# Shaping a minibinder for a bacterial nucleotidyltransferase domain

The target is a bacterial protein containing a nucleotidyltransferase domain, and the sequence shown may be just one domain of it.

Target sequence: MNIDELKKRLQPVFKKHNIEKVILFGSFARGEASRRSDIDLILVQNTKLRFLDRYDDVLPSFSRALPEWDVDLLIYTPAELKKISNRHFIRQALKEGKVLYESQ

The site spans helices, strands and loops, mixing hydrophobic side chains with charged ones. The binder has 70 residues and meets it mainly through two helices.

Starting binder: DIEEAKEDLEELLELLEKAEEGKVPKQEIKSIVLGFALKYDPDDEDIKSEDFRELIQETIKRLRELLKNQ

Computed backbone of the complex, before any changes:
Amino acid sequence: MNIDELKKRLQPVFKKHNIEKVILFGSFARGEASRRSDIDLILVQNTKLRFLDRYDDVLPSFSRALPEWDVDLLIYTPAELKKISNRHFIRQALKEGKVLYESQ
Amino acid sequence: DIEEAKEDLEELLELLEKAEEGKVPKQEIKSIVLGFALKYDPDDEDIKSEDFRELIQETIKRLRELLKNQ
């Protein structure tokens, strides 16, 4: 699985779930992924759903698009991501990350 | 924000209850736990210590233990 194929598989998911931005991070973003690696994503979603309900909303679509992969999803609103953007983990994810999708 | 922390704790307790009953896939637990752990990092000096924060962190710890044992 390369990044271009990942983008193609996930395009329908982004539109369906009102996702504004998707950042790939972790081993896939660093070019260190193996067949056993998780796909690590930060999703920026405009939503009023509780965090738990956001996951229930999107996970089936991700599982259908990527049935052979485990996907770790961090789903935040724009305001939430801004609040935690100074955290070391988030700064590193944004620094090493690759933007897979950004709506305009 | 005390109201946000209370709502998040209620969400985490709901997740824990479902997870203990075996009703939540391991992948879903892992993703949700990571998302809340980043929100409630115990080393964040900018956020006041609240009773709900300690409970949230304890709940996250319990969920991580469930992931190891199941």

All structures and binding effects here are computed, not measured, and may be mistaken. Substitutions are always in the binder. Each mutant is made from, and compared with, the reference, meaning the best design so far.

## The binder's helices and the target's R50–D53 stretch

Does the binder attach better with E14D and F36W together? No, it is predicted to attach less well. In the reference, binder E14 forms a salt bridge with target R50 and lies against L52, while binder F36 rests on target F51. The mutant has no reliable pose. A shorter acid may fall short, or a larger ring may crowd the interface, but the two effects cannot be separated.

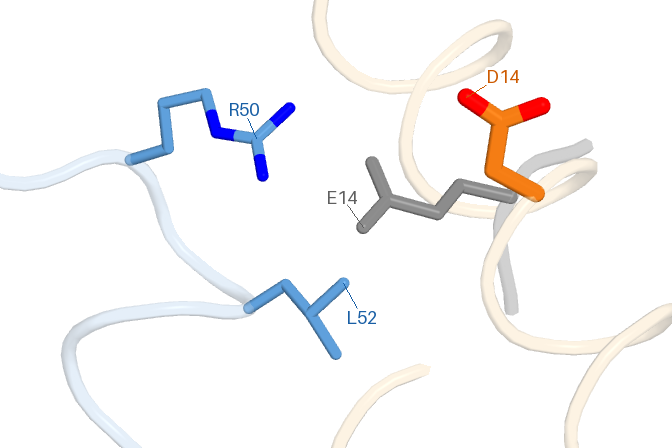
E14D near target R50 and L52, with the mutant laid onto the earlier pose; in close-ups, old side chains are gray, new ones orange and target residues blue. Dashes in these pictures mark polar contacts in a single prediction; the text counts only contacts that most of the models share.

Do E11Q and G35A together affect binding? They seem to: predicted binding improves. Binder Q11 keeps the glutamate's hydrogen bonds to the backbone of target F51 and L52, and adds one to D53. Binder A35 keeps its backbone bond to target Y76, and its new methyl group touches F51 and L74. Either could account for the gain, and both are carried into the new reference.

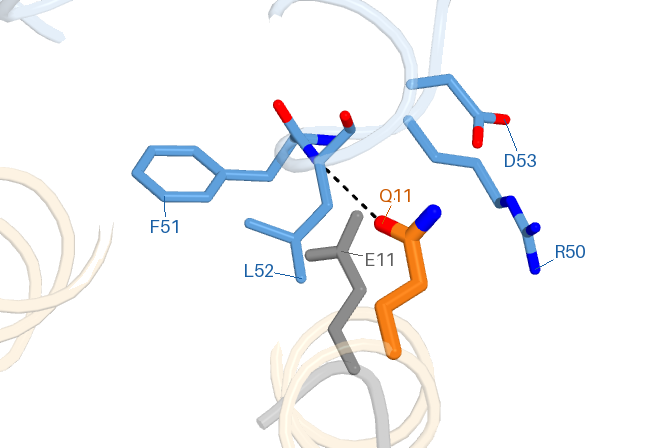
E11Q beside target R50, F51, L52 and D53.

Can Q11D be regarded as beneficial? No, it is computed to be inconsequential. Aspartate gives up the hydrogen bonds to target F51 and D53, keeps the one to the L52 backbone, and gains a salt bridge with R50. These changes may roughly cancel, and Q11 stays.

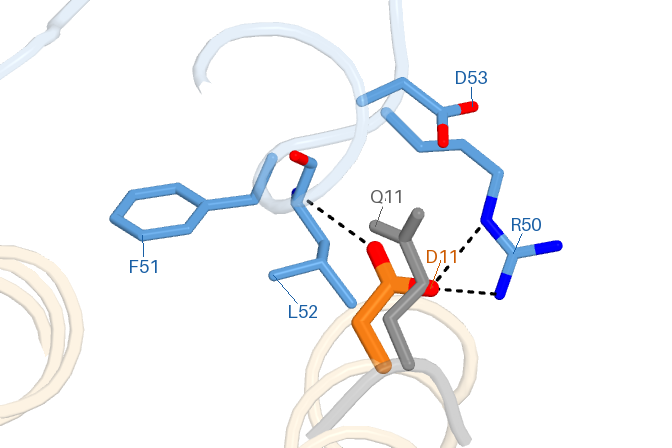
Q11D beside target R50, F51, L52 and D53.

Is F36R positive, negative or null for predicted affinity? Negative, most likely, and by a large margin. Binder F36 lies against target F51, whereas the arginine mutant finds no dependable pose. A charged group is probably a poor replacement for this aromatic contact.

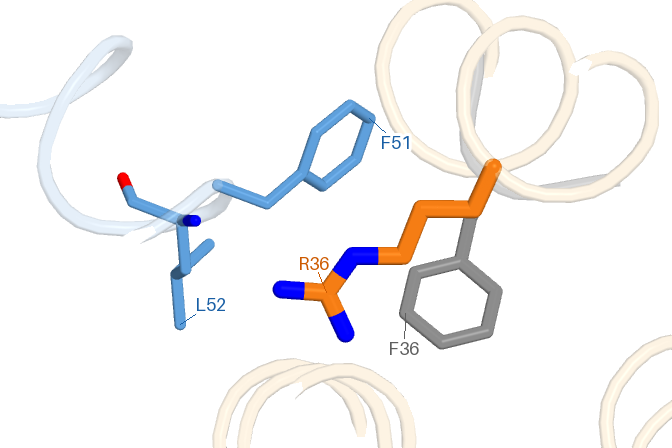
F36R near target F51 and L52.

## Along the second helix and the loop beyond

Is it true that the Q27E mutant and the reference bind about equally? No, the mutant is predicted to bind worse. Binder Q27 touches target D70 and hydrogen-bonds to D72 and the V71 backbone. Glutamate keeps the backbone bond and reaches L59, but loses the D72 bond and puts a negative charge near D70. This acidic patch appears to suit a neutral hydrogen-bond donor.

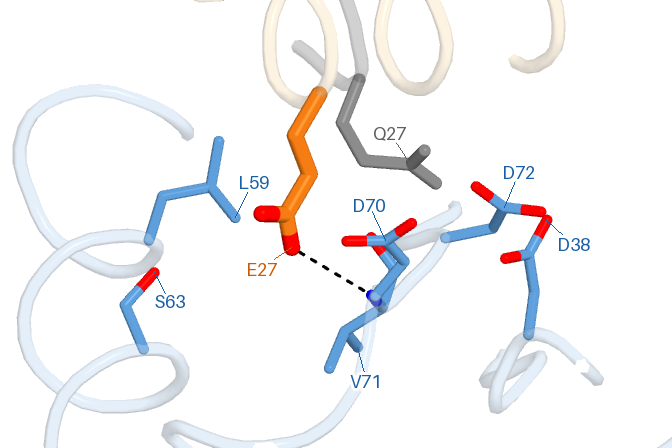
Q27E among target D38, L59, D70, V71 and D72.

Is attachment any better after D44L? No, the modelled attachment is poorer. Binder D44, in a loop, only grazes target R87, and leucine makes no lasting contact. Elsewhere, binder D46 loses its salt bridge to target K83 and binder L34 leaves F89. The effect may be indirect, as the local contacts explain little.

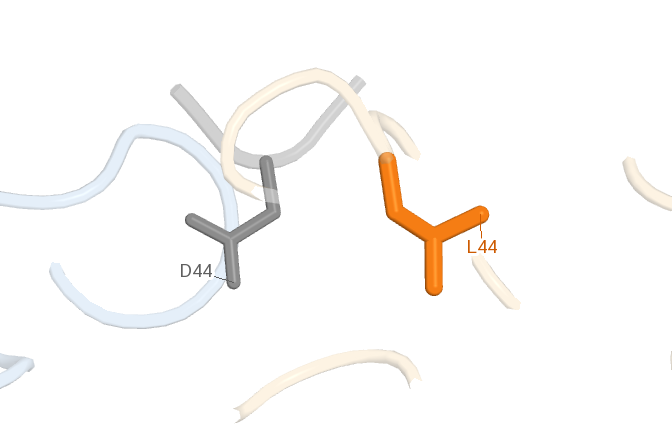
D44L, with the old binder laid onto the new pose and no target residue near enough to draw.

Does I32Q make a difference to binding? It doesn't appear to in the prediction. Glutamine lies against target L52 and Y55 just as isoleucine does, perhaps using the nonpolar part of its side chain. The reference keeps I32.

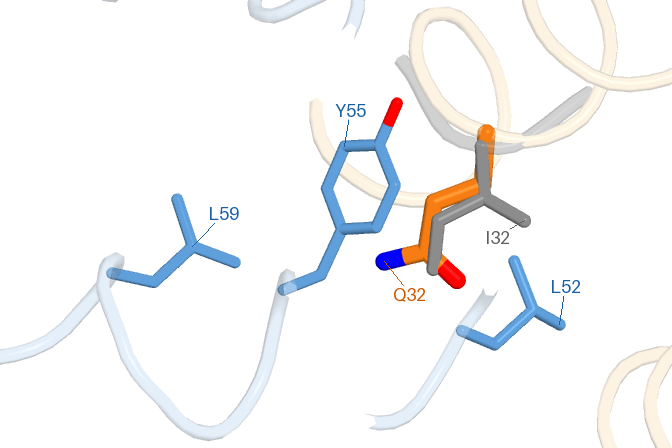
I32Q beside target L52, Y55 and L59.

Does K39S benefit engagement of the target? No, it is predicted to be detrimental. Binder K39 reaches target F51, forms a salt bridge with E80 and makes a backbone hydrogen bond to R87. Serine merely brushes Y76 and I84, so the lysine's length and charge probably matter here.

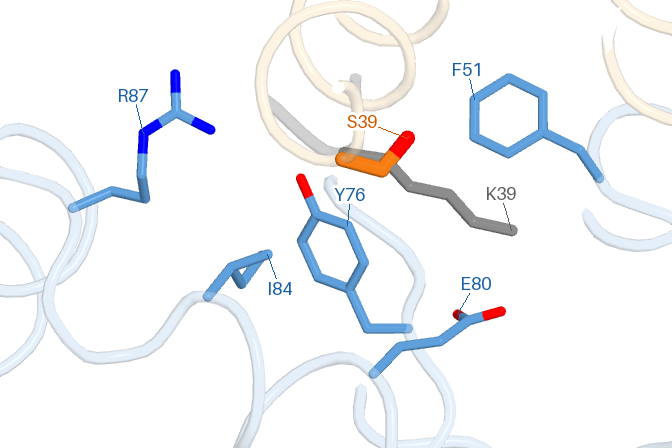
K39S among target F51, Y76, E80, I84 and R87.

## The target's L52 and Y55 and the neighboring strand

How does Q11M rate for affinity? Most likely negative, by the prediction. Methionine still touches target L52 but loses the contact with R50 and all of glutamine's hydrogen bonds. Exposed backbone groups need polar partners, which may be why a hydrophobic side chain does poorly here.

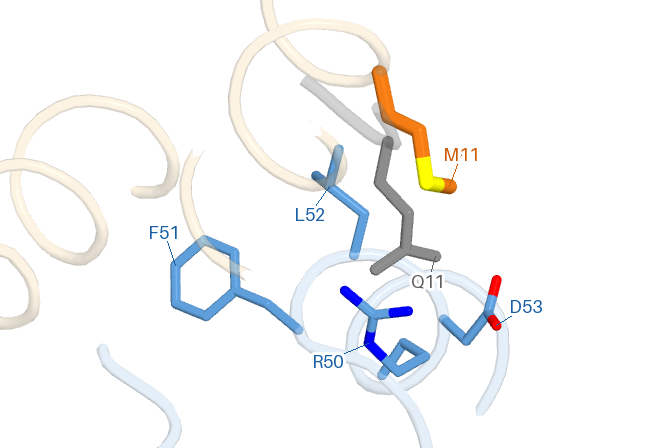
Q11M beside target R50, F51, L52 and D53.

Does a mutant carrying K30F and I32V bind about as well as the reference? No, it is expected to bind worse. Binder K30 forms salt bridges with target D38 and D72, while phenylalanine only leans on D72. Binder V32 keeps isoleucine's contacts with target L52 and Y55. The lost charge pairing is the likelier cause, though neither substitution is tested alone.

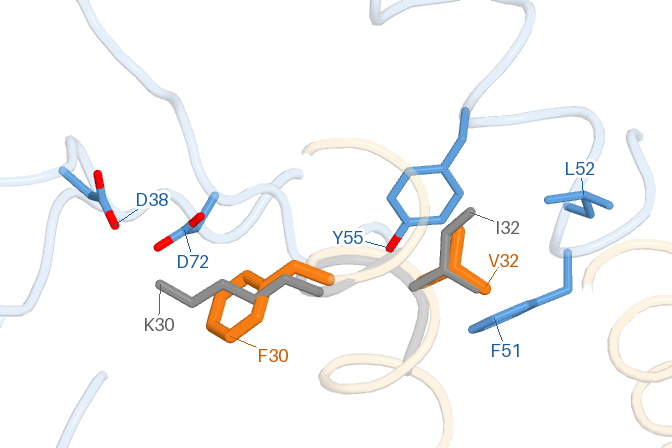
K30F and I32V with target D38, L52, Y55 and D72.

Does A35F help the binder attach? No, it is predicted to attach less well. Binder A35 fits against target F51 and L74, with its backbone bonded to Y76. Phenylalanine touches F51 and Y76 but loses both the L74 contact and that bond. The ring may hold the helix too far from the target's strand.

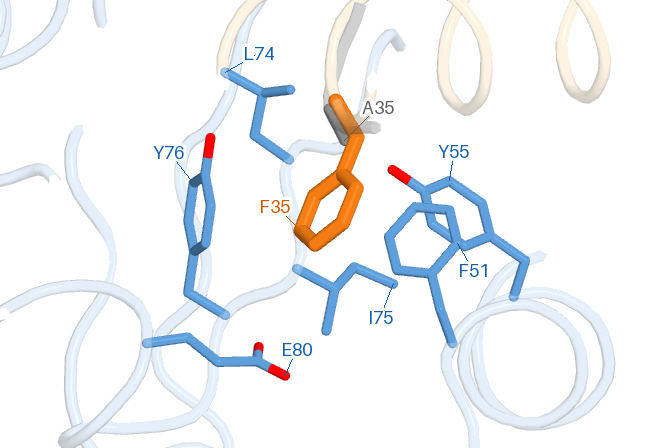
A35F among target F51, Y55, L74 and Y76.

Does S31N affect binding? It seems to: computed binding weakens. Binder S31 hydrogen-bonds to the backbone of target L73, whereas asparagine rests against Y55 and D72 without that bond. It may be too large for the spot. The lost bond is probably not the whole explanation, since I32Q also loses it at no apparent cost.

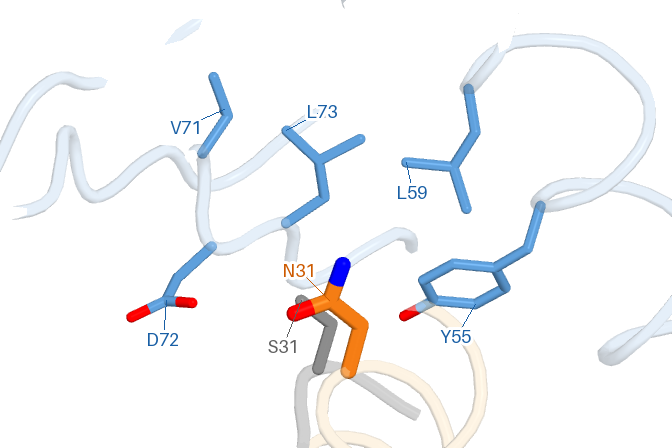
S31N among target Y55, V71, D72 and L73.

Can Q27V be counted as beneficial? No, it is modelled as detrimental. Valine keeps the contact with target D70, but its side chain cannot make glutamine's hydrogen bonds to V71 and D72. Both replacements for binder Q27 lose the D72 bond, which suggests that it is worth keeping.

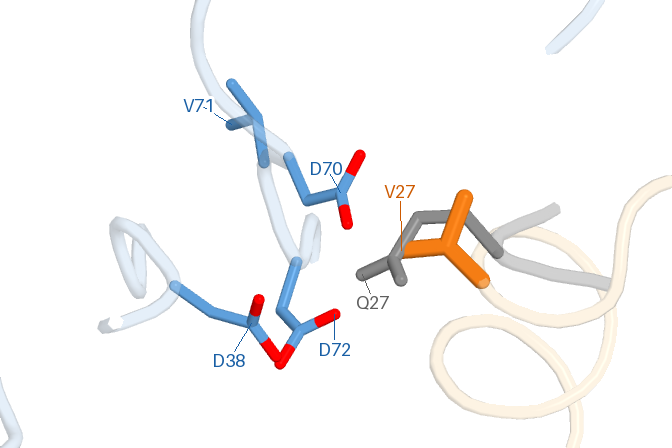
Q27V beside target D38, D70, V71 and D72.

## Around the target's L74 and F89

Are L34K and A35T together positive, negative or null for predicted affinity? Negative, most likely. Binder K34 gains salt bridges with target D40 and D72 and still touches L74, but gives up leucine's contact with F89. Binder T35 hydrogen-bonds to target Y55, yet loses the L74 contact and the backbone bond to Y76. The new polar contacts apparently fail to offset the losses, though neither substitution can be singled out.

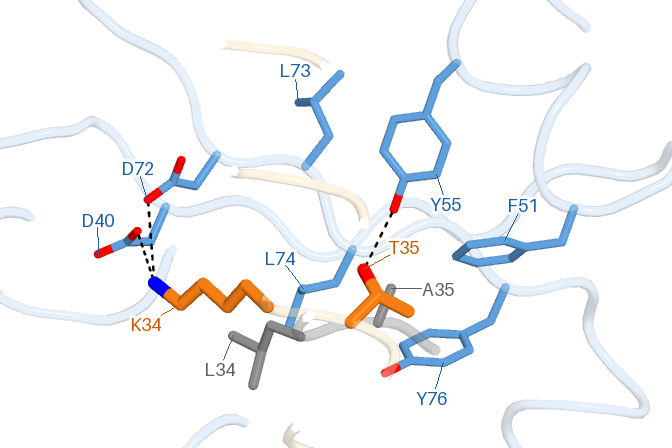
L34K and A35T among target D40, F51, Y55, D72, L74 and Y76.

Is it true that the L38I mutant binds about as well as the reference? No, the mutant is predicted to bind better. Binder I38 keeps leucine's backbone bond to target R87 and its contact with F89, and also reaches L74 and I90. Branching closer to the backbone seems to fit this hydrophobic patch more snugly. I38 joins the reference.

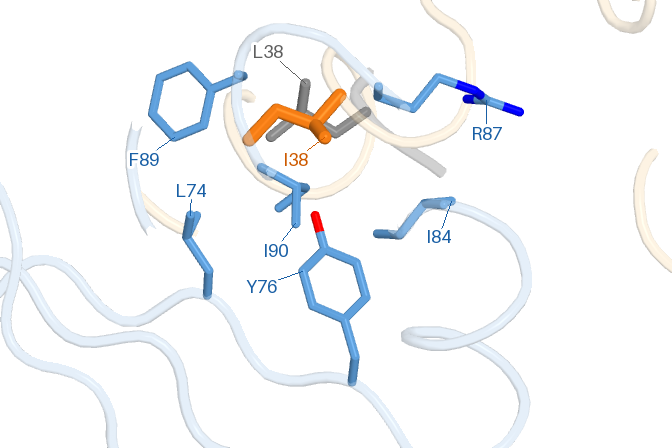
L38I among target L74, Y76, R87, F89 and I90.

## Back to the target's L52

Does the binder attach better with E7R and I32Q? No, its predicted attachment is weaker. Neither glutamate nor arginine at binder position 7 holds a steady target contact, and Q32 touches target L52 and Y55 as I32 does. Elsewhere, binder E4 loses its salt bridge to target K83 and binder E14 leaves L52. This pair alone cannot show which substitution is responsible.

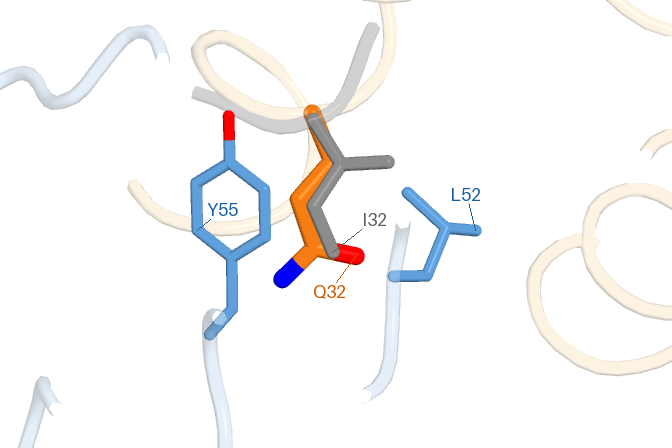
I32Q beside target L52 and Y55.

Does I32Q by itself affect binding now that I38 is present? It seems to: predicted binding weakens. Position 32 still touches target L52 and Y55, so its own contacts do not explain the drop, though binder E14 loses its hold on target R50 and L52. The same substitution was neutral earlier, so tolerance may depend on the rest of the design. E7R is also not needed to explain the previous result.

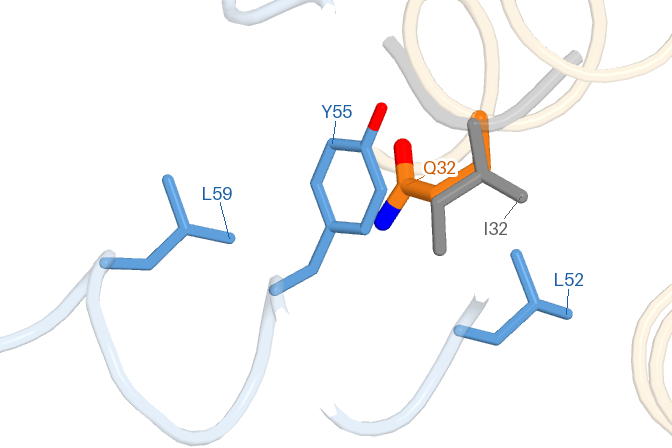
I32Q beside target L52, Y55 and L59.

Can Q11S be regarded as beneficial? Yes, it is predicted to be. Serine keeps the contact with target L52 and the hydrogen bond to its backbone, while giving up R50 and F51. Elsewhere, binder K39 regains its salt bridge with target E80. A small polar residue may supply the useful bond while letting the helices settle, although the contacts do not establish this. S11 is carried forward.

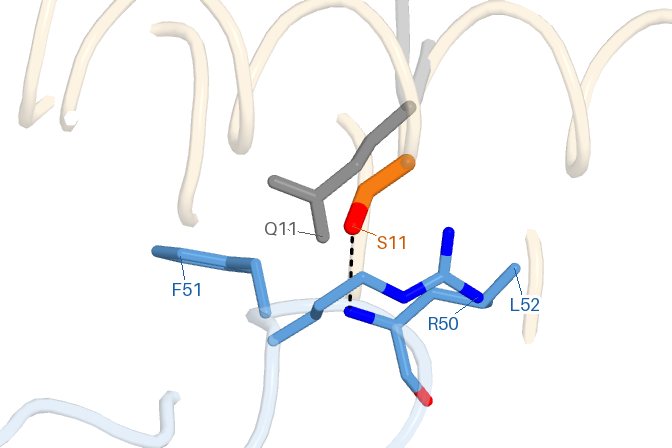
Q11S beside target R50, F51 and L52.

## What this target wants from a binder

The best design overall carries E11S, G35A and L38I. It is predicted to bind far better than the starting binder, with a confidently modelled interface.

Final binder: DIEEAKEDLESLLELLEKAEEGKVPKQEIKSIVLAFAIKYDPDDEDIKSEDFRELIQETIKRLRELLKNQ

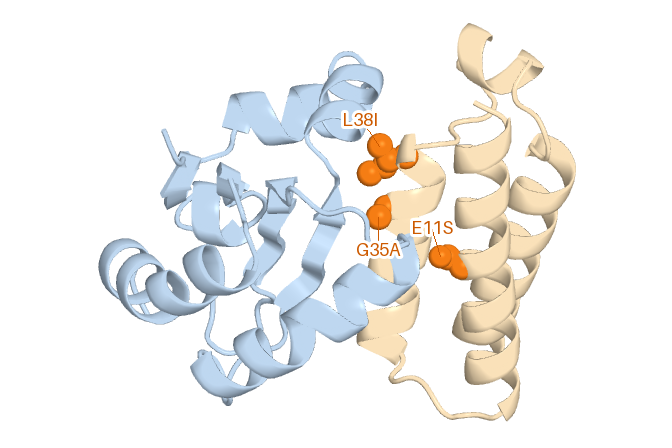
The final complex, with the target pale blue, the binder pale orange and side chains that differ from the start as orange spheres.

The predictions favor a hydrophobic center on the binder's second helix: F36 against target F51, I38 against F89 and I90, and a small residue at 35 that preserves the backbone bond to Y76. Binder L34 on target L74 and F89, and I32 on Y55, complete this surface, although the evidence for positions 34 and 32 is less clear-cut.

Around that center, they favor well-matched polar groups. Binder position 11 needs a side chain that can hydrogen-bond to the target's L52 backbone, and serine does best among those tried. Binder Q27 and S31 pair with target D72 and the L73 backbone, respectively, while the long, positive K39 reaches target E80. Binder D44 near target R87 also appears worth keeping.

The predictions argue against arginine at binder position 36, a bulky ring at 35, methionine at 11, glutamate or valine at 27, asparagine at 31, serine at 39 and leucine at 44. They also disfavor glutamine at 32 once I38 is in place.